# Side-chain replacements in a minibinder against a Rhodobacterales thioredoxin-like protein

Target, a thioredoxin-like fold domain-containing protein from Rhodobacterales: MEFLQKGQGDTLVEWFLEPTCPFSSKAFGKLDSLLDRSDGALTVRLWLHSQPWHLNSPLVTRCIIAAWAEHGAEAAWDTLGAVFAHRESYAFTDHAGGPNRAATPNDIIERIESHSRLSLAVAFDWPELADTVKAHTKYARQNGIHSSPSVLVNGFLREDIESGDSVDDWLTRIV

Starting minibinder, 81 residues: HRRRRFSRDKDAFLAELREILREMNESHLAILLDQLEWAEEFDEDGDDTVYYYFDDGGVVPVTVGEMKDVVASVLAEKRRR

Modelled complex:
């Protein structure tokens, strides 16, 4: 089972991020600082939490996995960062409305290619990408993950760690 | 959120959602349906629920089964040609 990971510390921090979620974007933006300031104590693992109730989430998630499959893990991290930086180009408003309502799958792919500067359309159609989405979905459900962002610390769900917290607050609560 | 929340009309919201889904192409709907089927497969209690929060303070709870049924219904409509 594949996942994205940074760091080699003894404390495992697993984030479940939904690529169209503003709160997931906020948490993602602090992960590198969390690692840097952990003094080598943390391993950060990232799970893609595709949420089909957010109607473009599956397309955006599949694009990130396409970048991962064709261009490798660093490209997947960079693509997720680009997606979060331009989140309003993909997300619905009120979960079901807004200007992206008319976007086709090709429109979404093209926007992500433009923002990430990667070719993704060929890999997007690879049938094996579904195996990764299914594995990430299964792992999230097995851990009782129903919302994003969510975080496990050494396998325990931590509701006291929120996207709006500072990196210092995160470190205090994790240690 | 400081606003008081209220239950929005769920049937009205699901009808609006169906209209949005009818504007989507079949490949998009198929991707949605596959992932909803996986989420339902892994939902032991059948109660996994997402809350749609609206700017007016309205909230609509939608279970994985409800979302799956709506998406599947629209996809079936489009395939009847």
């Amino acid at each position: 089972m594949e996942f994205l990971q940074k760091g080699q510390g003894d404390t495992l921090v697993e984030w479940f991020l939904e690529p169209t979620c503003p709160f997931s974007s906020k948490a993602f933006g602090k992960l590198d600082s969390l690692l840097d300031r952990s003094d080598g104590a943390l391993t950060v693992r990232l799970w893609l939490h595709s949420q089909p109730w957010h109607l473009n989430s599956p397309l955006v998630t599949r694009c990130i996995i396409a970048a991962w499959a064709e261009h490798g893990a660093e490209a997947a991290w960079d693509t997720l960062g680009a997606v979060f930086a331009h989140r309003e180009s993909y997300a619905f408003t009120d979960h079901a409305g807004g200007p992206n309502r008319a976007a086709t799958p090709n429109d979404i792919i093209e926007r992500i290619e433009s923002h990430s500067r990667l070719s993704l359309a060929v890999a997007f159609d690879w049938p094996e990408l579904a195996d990764t989405v299914k594995a990430h979905t299964k792992y999230a459900r097995q851990n009782g993950i129903h919302s994003s962002p969510s975080v496990l610390v050494n396998g325990f769900l931590r509701e006291d760690i929120e996207s709006g917290d500072s990196v210092d607050d995160w470190l205090t609560r994790i240690v | 959120h400081r606003r008081r929340r209220f239950s929005r009309d769920k049937d009205a919201f699901l009808a609006e959602l169906r209209e949005i889904l009818r504007e989507m192409n079949e490949s998009h709907l198929a991707i949605l349906l596959d992932q909803l089927e996986w989420a339902e497969e892994f939902d032991e209690d059948g109660d996994d629920t997402v809350y749609y929060y609206f700017d007016d303070g309205g909230v609509v709870p939608v279970t994985v089964g409800e979302m799956k049924d709506v998406v599947a219904s629209v996809l079936a409509e489009k395939r009847r040609r």

The site on the target combines a largely nonpolar stretch (P52, W53, L55, P58, L59), a loop carrying D94, H95 and A96, and a helix face rich in positive charge (K134, T137, K138, R141). Binder helix 1 lies along target L55, A96 and R101, where binder E23 forms a salt bridge. Helix 2 runs from target L59 past P52 to the charged helix, and strand 1 lies beside target W53 and D94.

All structures and effects reported here are computed, not measured. Each trial makes one replacement in the parent sequence, meaning the best design up to that point, and is compared with it.

## Trial 1: F13->L

Binder F13, in helix 1, rests against target A96. With leucine in its place, predicted affinity is essentially unchanged. L13 makes no consistent contact with the target, and binder F54 loses touch with target D94. The ring's contact with a small alanine probably contributes little. The parent sequence keeps F13.

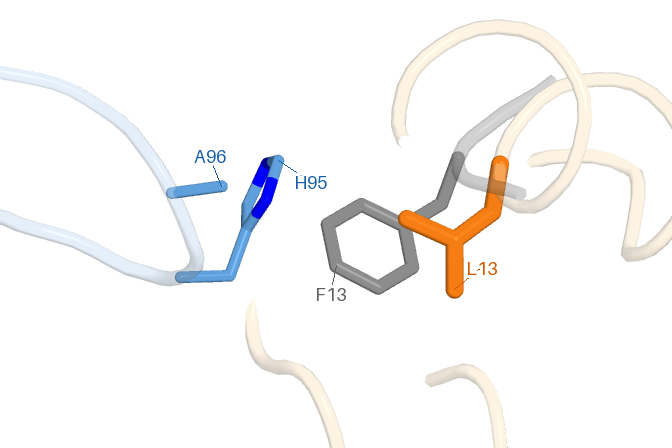
F13->L beside target H95 and A96, with the old side chain in gray, the new one in orange and target residues in blue. Only one of the repeated predictions is pictured each time, with dashes for its possible hydrogen bonds; the text goes by what most predictions agree on, which may be fewer bonds.

## Trial 2: F42->Y

In helix 2, binder F42 lies across target K134, T137, K138 and R141. Predicted affinity falls when it becomes tyrosine. Y42 retains K138 and R141 but loses K134 and T137, while binder Q35 parts from target V133. Lysine and arginine have long hydrocarbon stems that can cradle a ring, and the added hydroxyl plausibly keeps this one from settling among them. F42 stays.

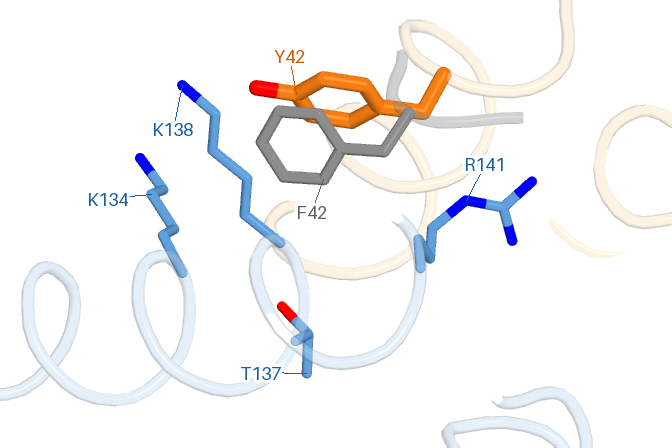
F42->Y with target K134, T137, K138 and R141.

## Trial 3: Y52->K

Binder Y52, on strand 1, hydrogen bonds to the backbone of target W53 and touches both W53 and H95. Lysine leaves predicted affinity about level. K52 still lies against W53, but the hydrogen bond and the H95 contact are gone. Elsewhere, binder Q35 gains a hydrogen bond to target T137. Either such shifts compensate, or the lysine stem supplies enough of the cover on W53. The replacement is not kept.

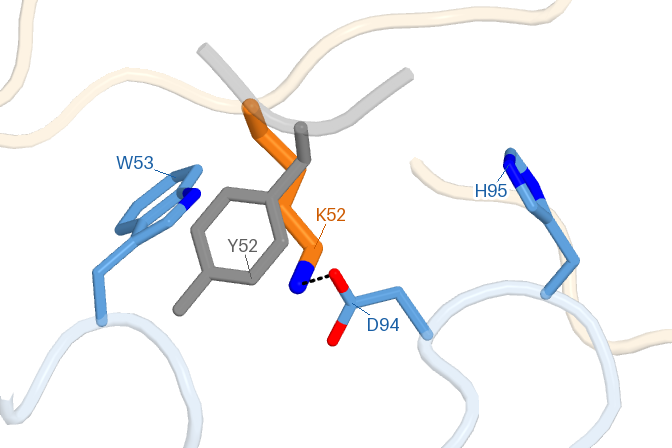
Y52->K with target W53, D94 and H95.

## Trial 4: W38->L

The indole of binder W38, in helix 2, covers target A130, V133 and K134. Changing it to leucine makes little difference to predicted affinity. L38 sits farther along the target helix, against K134, T137 and K138. Binder Q35 gains a hydrogen bond to target T137, while the salt bridge from binder D48 to target R141 disappears. In this background the gains and losses seem to balance, and the parent sequence retains W38.

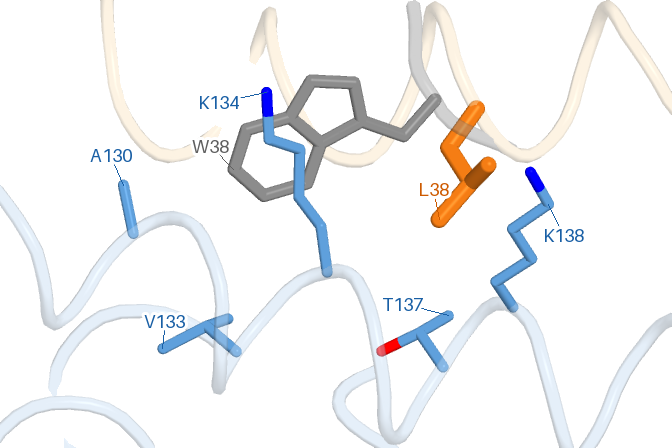
W38->L with target A130, V133, K134, T137 and K138.

## Trial 5: F54->L

Binder F54, on strand 1, touches target D94. Predicted affinity holds steady with leucine, although L54 has no lasting contact with the target. A phenyl ring is not a strong partner for an aspartate, so there may be little to lose. F54 remains.

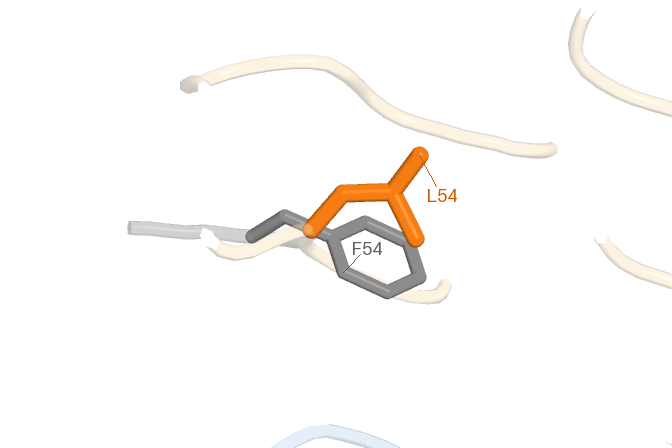
F54->L, with the old binder laid onto the new pose and no target residue near enough to draw.

## Trial 6: I31->L

Binder I31, in helix 2, contacts target F124. With its isomer leucine, predicted affinity rises. L31 meets target R62 instead, and helix 1 also adjusts: binder F13 gains target H95, E16 gains A96, and I20 gains L55 as L21 lets go of it. Leucine branches farther from the backbone and suits a helix better than isoleucine, which may help the binder seat itself. The gain cannot be assigned to the R62 contact alone. L31 enters the parent sequence.

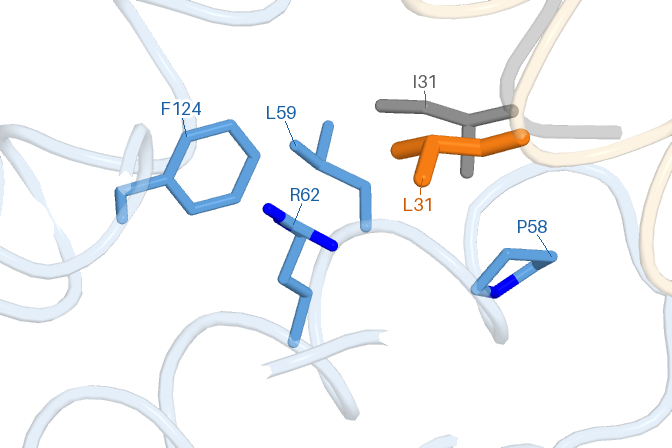
I31->L with target P58, L59, R62 and F124.

## Trial 7: F13->Y

In the updated parent sequence, binder F13 leans on target H95. Tyrosine produces no clear change in predicted affinity. Y13 only grazes H95 and A96, and binder I20 loses target L55 and F92 while binder L17 gains L55. With both leucine and tyrosine tolerated, position 13 looks peripheral. The tyrosine is not carried forward.

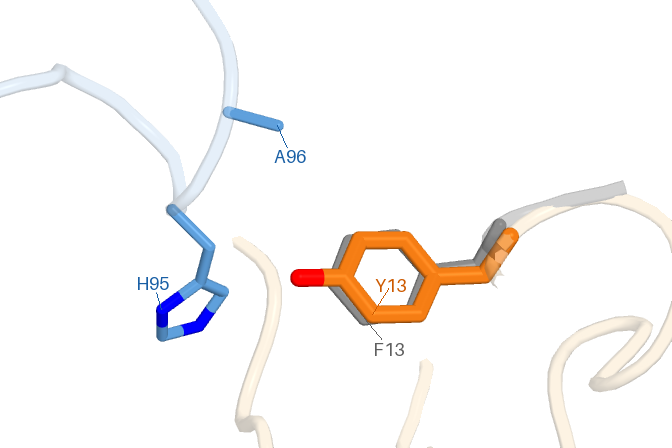
F13->Y with target H95 and A96.

## Trial 8: F54->Y

Binder F54 now touches target H95 as well as D94. Predicted affinity stays about the same on replacement with tyrosine. Y54 keeps only D94, and the new hydroxyl finds no hydrogen bond on the target. Binder L31 also loses target R62, and binder A39 gains a backbone hydrogen bond with target R141. As in trial 5, the side chain at 54 appears to matter little, and F54 is retained.

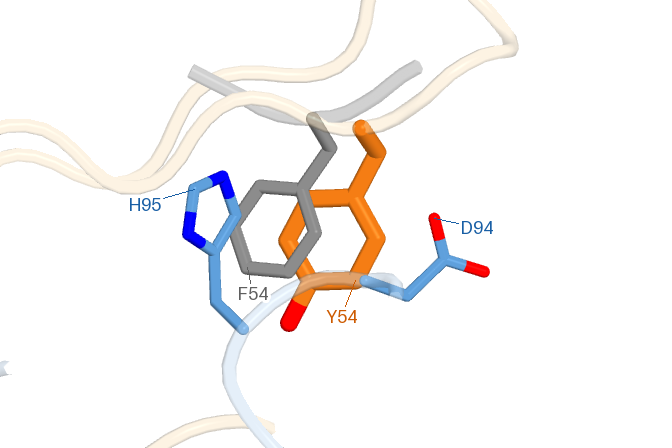
F54->Y with target D94 and H95.

## Trial 9: D55->E

Binder D55, in the loop after strand 1, touches target D94 and forms a backbone hydrogen bond with it, which brings like charges close together. Lengthening it to glutamate neither raises nor lowers predicted affinity appreciably. E55 preserves the contact, the hydrogen bond and the charge pairing, so the trial does not test whether removing the charge would help. D55 stays in the parent sequence.

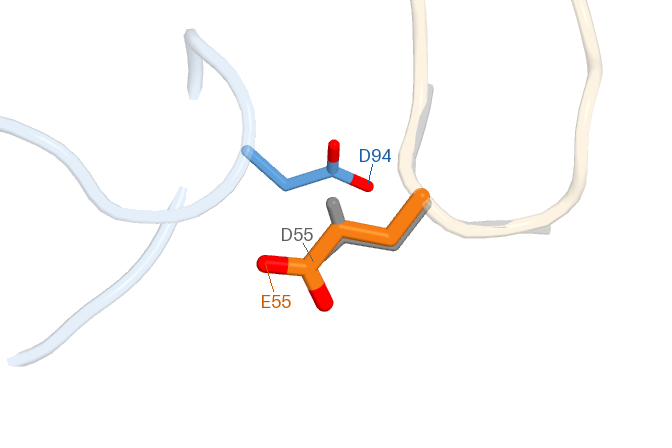
D55->E with target D94.

## Trial 10: L17->M

Binder L17, in helix 1, only brushes target L55. Predicted affinity rises with methionine. M17 makes full contact with L55, probably because its longer, flexible side chain reaches a nonpolar surface that branched leucine falls short of. Farther away, binder A39 gains a backbone hydrogen bond with target R141 and binder D45 bonds to target H146, and these may contribute too. The L31 contact with target R62 and the D48 salt bridge to target R141 are lost, so neither seems essential. M17 joins L31 in the parent sequence.

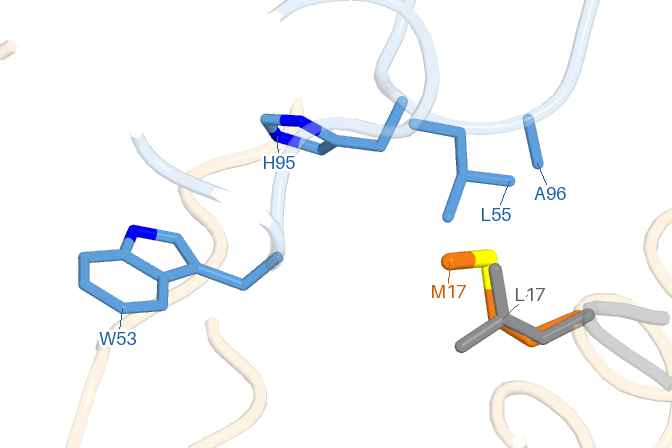
L17->M with target W53, L55, H95 and A96.

## Trial 11: W38->L

The replacement from trial 4 is now made alongside M17 and L31, with binder W38 still covering target A130, V133 and K134. Predicted affinity falls sharply. L38 again gives up A130 and V133 for T137 and K138. This time binder I20 also loses target L55, and binder L31 trades target L59 for R62.

The local contacts of L38 match those in trial 4, so they do not explain the difference. One possibility is that the improved binder relies more on the large ring to hold its nonpolar contacts in register. A replacement that is neutral in one background can be costly in another. W38 is kept.

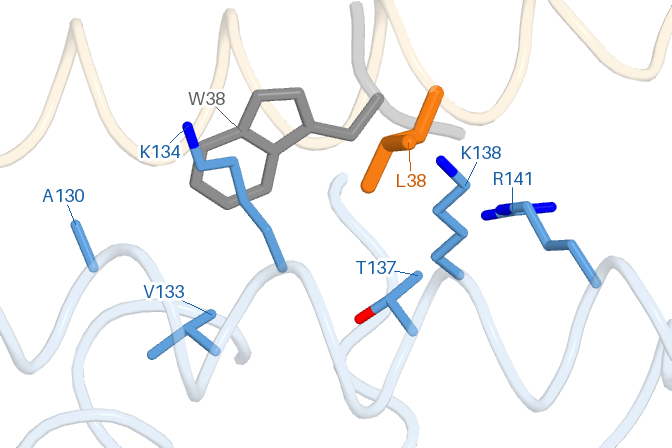
W38->L with target A130, V133, K134, T137, K138 and R141.

## Trial 12: W38->Y

Binder W38, lying over target A130, V133 and K134, is next replaced by tyrosine. Predicted affinity is about that of the parent sequence. Y38 touches K134, T137 and K138, just as leucine does, so contact with A130 and V133 is not required in itself. Binder D34 and D48 gain salt bridges to target K134 and R141, respectively, while binder E16 loses its bridge to target R101. In this background a broad aromatic side chain may supply bulk that leucine lacks, though the new bridges could also compensate. The parent sequence is unchanged.

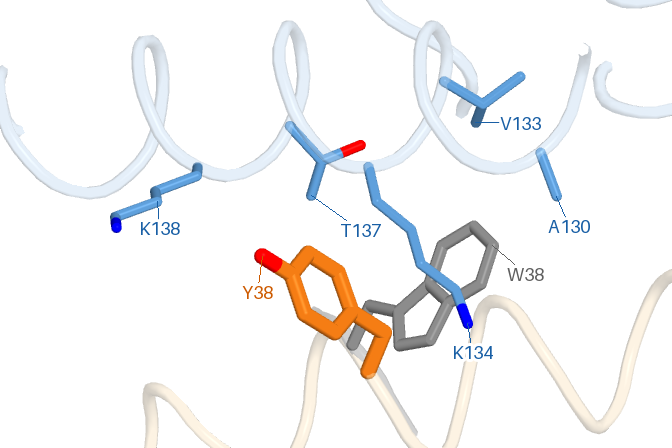
W38->Y with target A130, V133, K134, T137 and K138.

## Trial 13: E16->N

Binder E16, in helix 1, touches target A96 and forms a salt bridge with target R101. Shorter, uncharged asparagine leaves predicted affinity much as it was. N16 makes only glancing contact with either residue. The bridge is probably worth little, perhaps because binder E23 also pairs with R101. E16 remains.

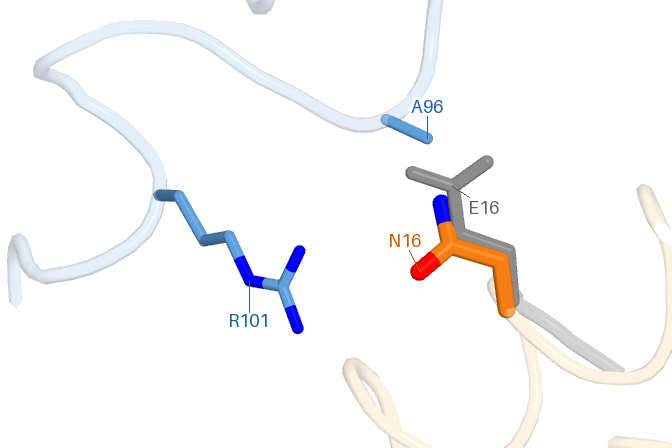
E16->N with target A96 and R101.

## Trial 14: D43->Q

In the loop after helix 2, binder D43 lies against target R141 and forms a salt bridge with it. Glutamine has no evident effect on predicted affinity. Q43 scarcely reaches R141, but binder D48 takes up a salt bridge to that arginine and replaces D45 as the hydrogen-bond partner of target H146. The acidic residues of this loop seem able to stand in for one another. The replacement is not adopted.

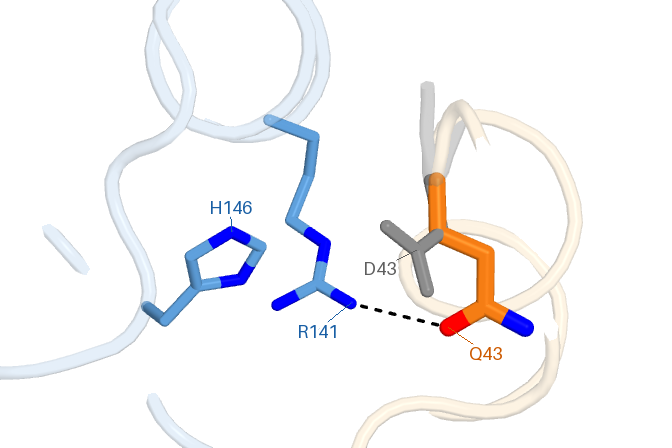
D43->Q with target R141 and H146.

## Trial 15: H1->S

Binder H1, at the N-terminus, has no regular partner on the target. Predicted affinity is unmoved by serine, and S1 is equally uninvolved. The salt bridge from binder D48 to target R141 appears and the one from binder E16 to target R101 vanishes. That they change with so remote a replacement suggests that both are loosely held. H1 stays.

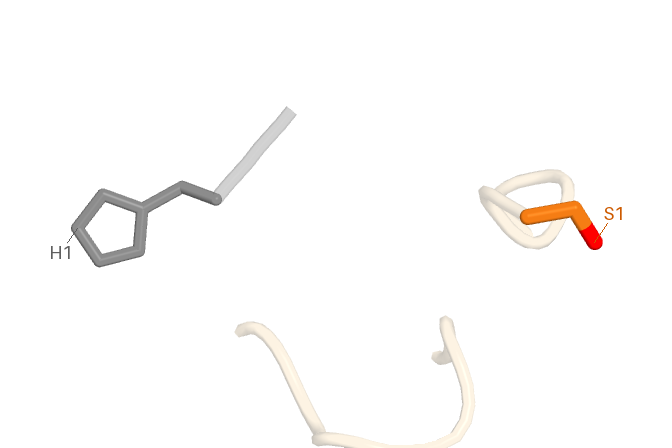
H1->S, with the old binder laid onto the new pose and no target residue within drawing range.

## Trial 16: D43->A

Binder D43, the salt-bridge partner of target R141, is cut back to alanine. Again predicted affinity remains level. A43 only skims R141, and this time D48 does not step in. Taken with trial 14, this suggests that the D43 bridge is dispensable even without a substitute, as is common for charge pairs that compete with water. The parent sequence keeps D43.

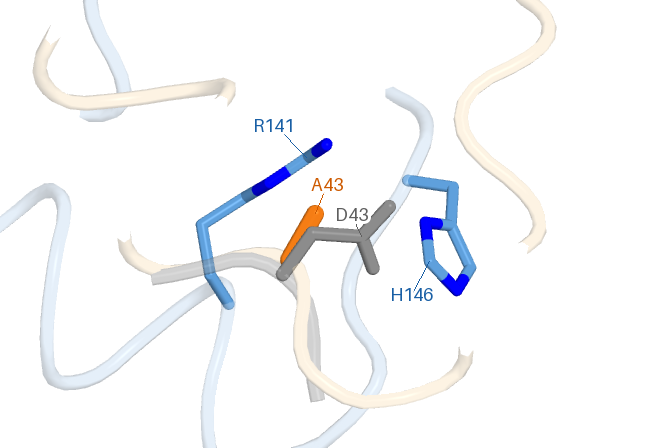
D43->A with target R141 and H146.

## Trial 17: D47->G

Binder D47, in the same acidic loop, makes marginal contact with target H146. Removing its side chain brings no real change in predicted affinity. G47 sits clear of the target, and neighbouring D48 forms its salt bridge with target R141. Neither the charge nor the extra flexibility at this position appears to matter much, and the glycine is not kept.

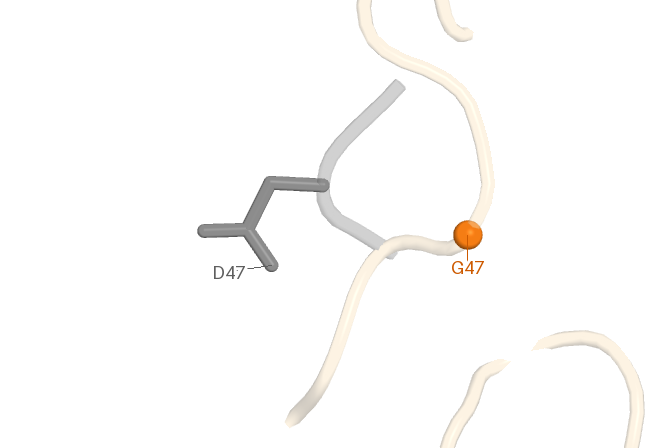
D47->G, with the old binder laid onto the new pose and no target residue close enough to show.

## What the predictions favor at this site

The best design overall is the one from trial 10, L17->M/I31->L relative to the start. Its predicted affinity is higher than that of the starting binder, and its interface is modelled with confidence.

Final sequence: HRRRRFSRDKDAFLAEMREILREMNESHLALLLDQLEWAEEFDEDGDDTVYYYFDDGGVVPVTVGEMKDVVASVLAEKRRR

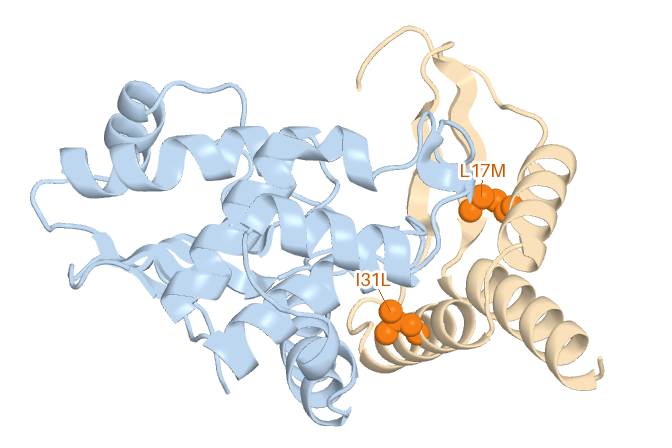
The whole final complex, with the target in pale blue, the binder in pale orange and the side chains that differ from the start as orange spheres.

The predictions favor close nonpolar cover of target L55, P58 and L59. Binder position 17 does better with methionine, which reaches L55, than with leucine. Position 31 does better with leucine than with isoleucine, and in the final design it lies against P58 and L59. Binder I20, M24, H28, L32, Q35 and L36 complete this central surface, with H28 hydrogen bonding to the backbone of target L55 and Q35 to target S50. Binder V50, Y52 and V64 cover target W53. Apart from Y52, which tolerates lysine, these residues are untested, so their roles rest on the modelled contacts alone.

Along the target helix from A130 to R141, the predictions favor aromatic side chains: tryptophan or tyrosine at binder position 38, and phenylalanine at 42. The replacements to avoid are tyrosine at 42 and, once M17 and L31 are present, leucine at 38.

The rim is more permissive. The replacements tried at binder positions 1, 13, 16, 43, 47, 54 and 55 leave predicted affinity about level, even when they remove a salt bridge to target R101 or R141. In these predictions, the fit of nonpolar side chains on the two binder helices counts for more than any single charge pair tested at the edge.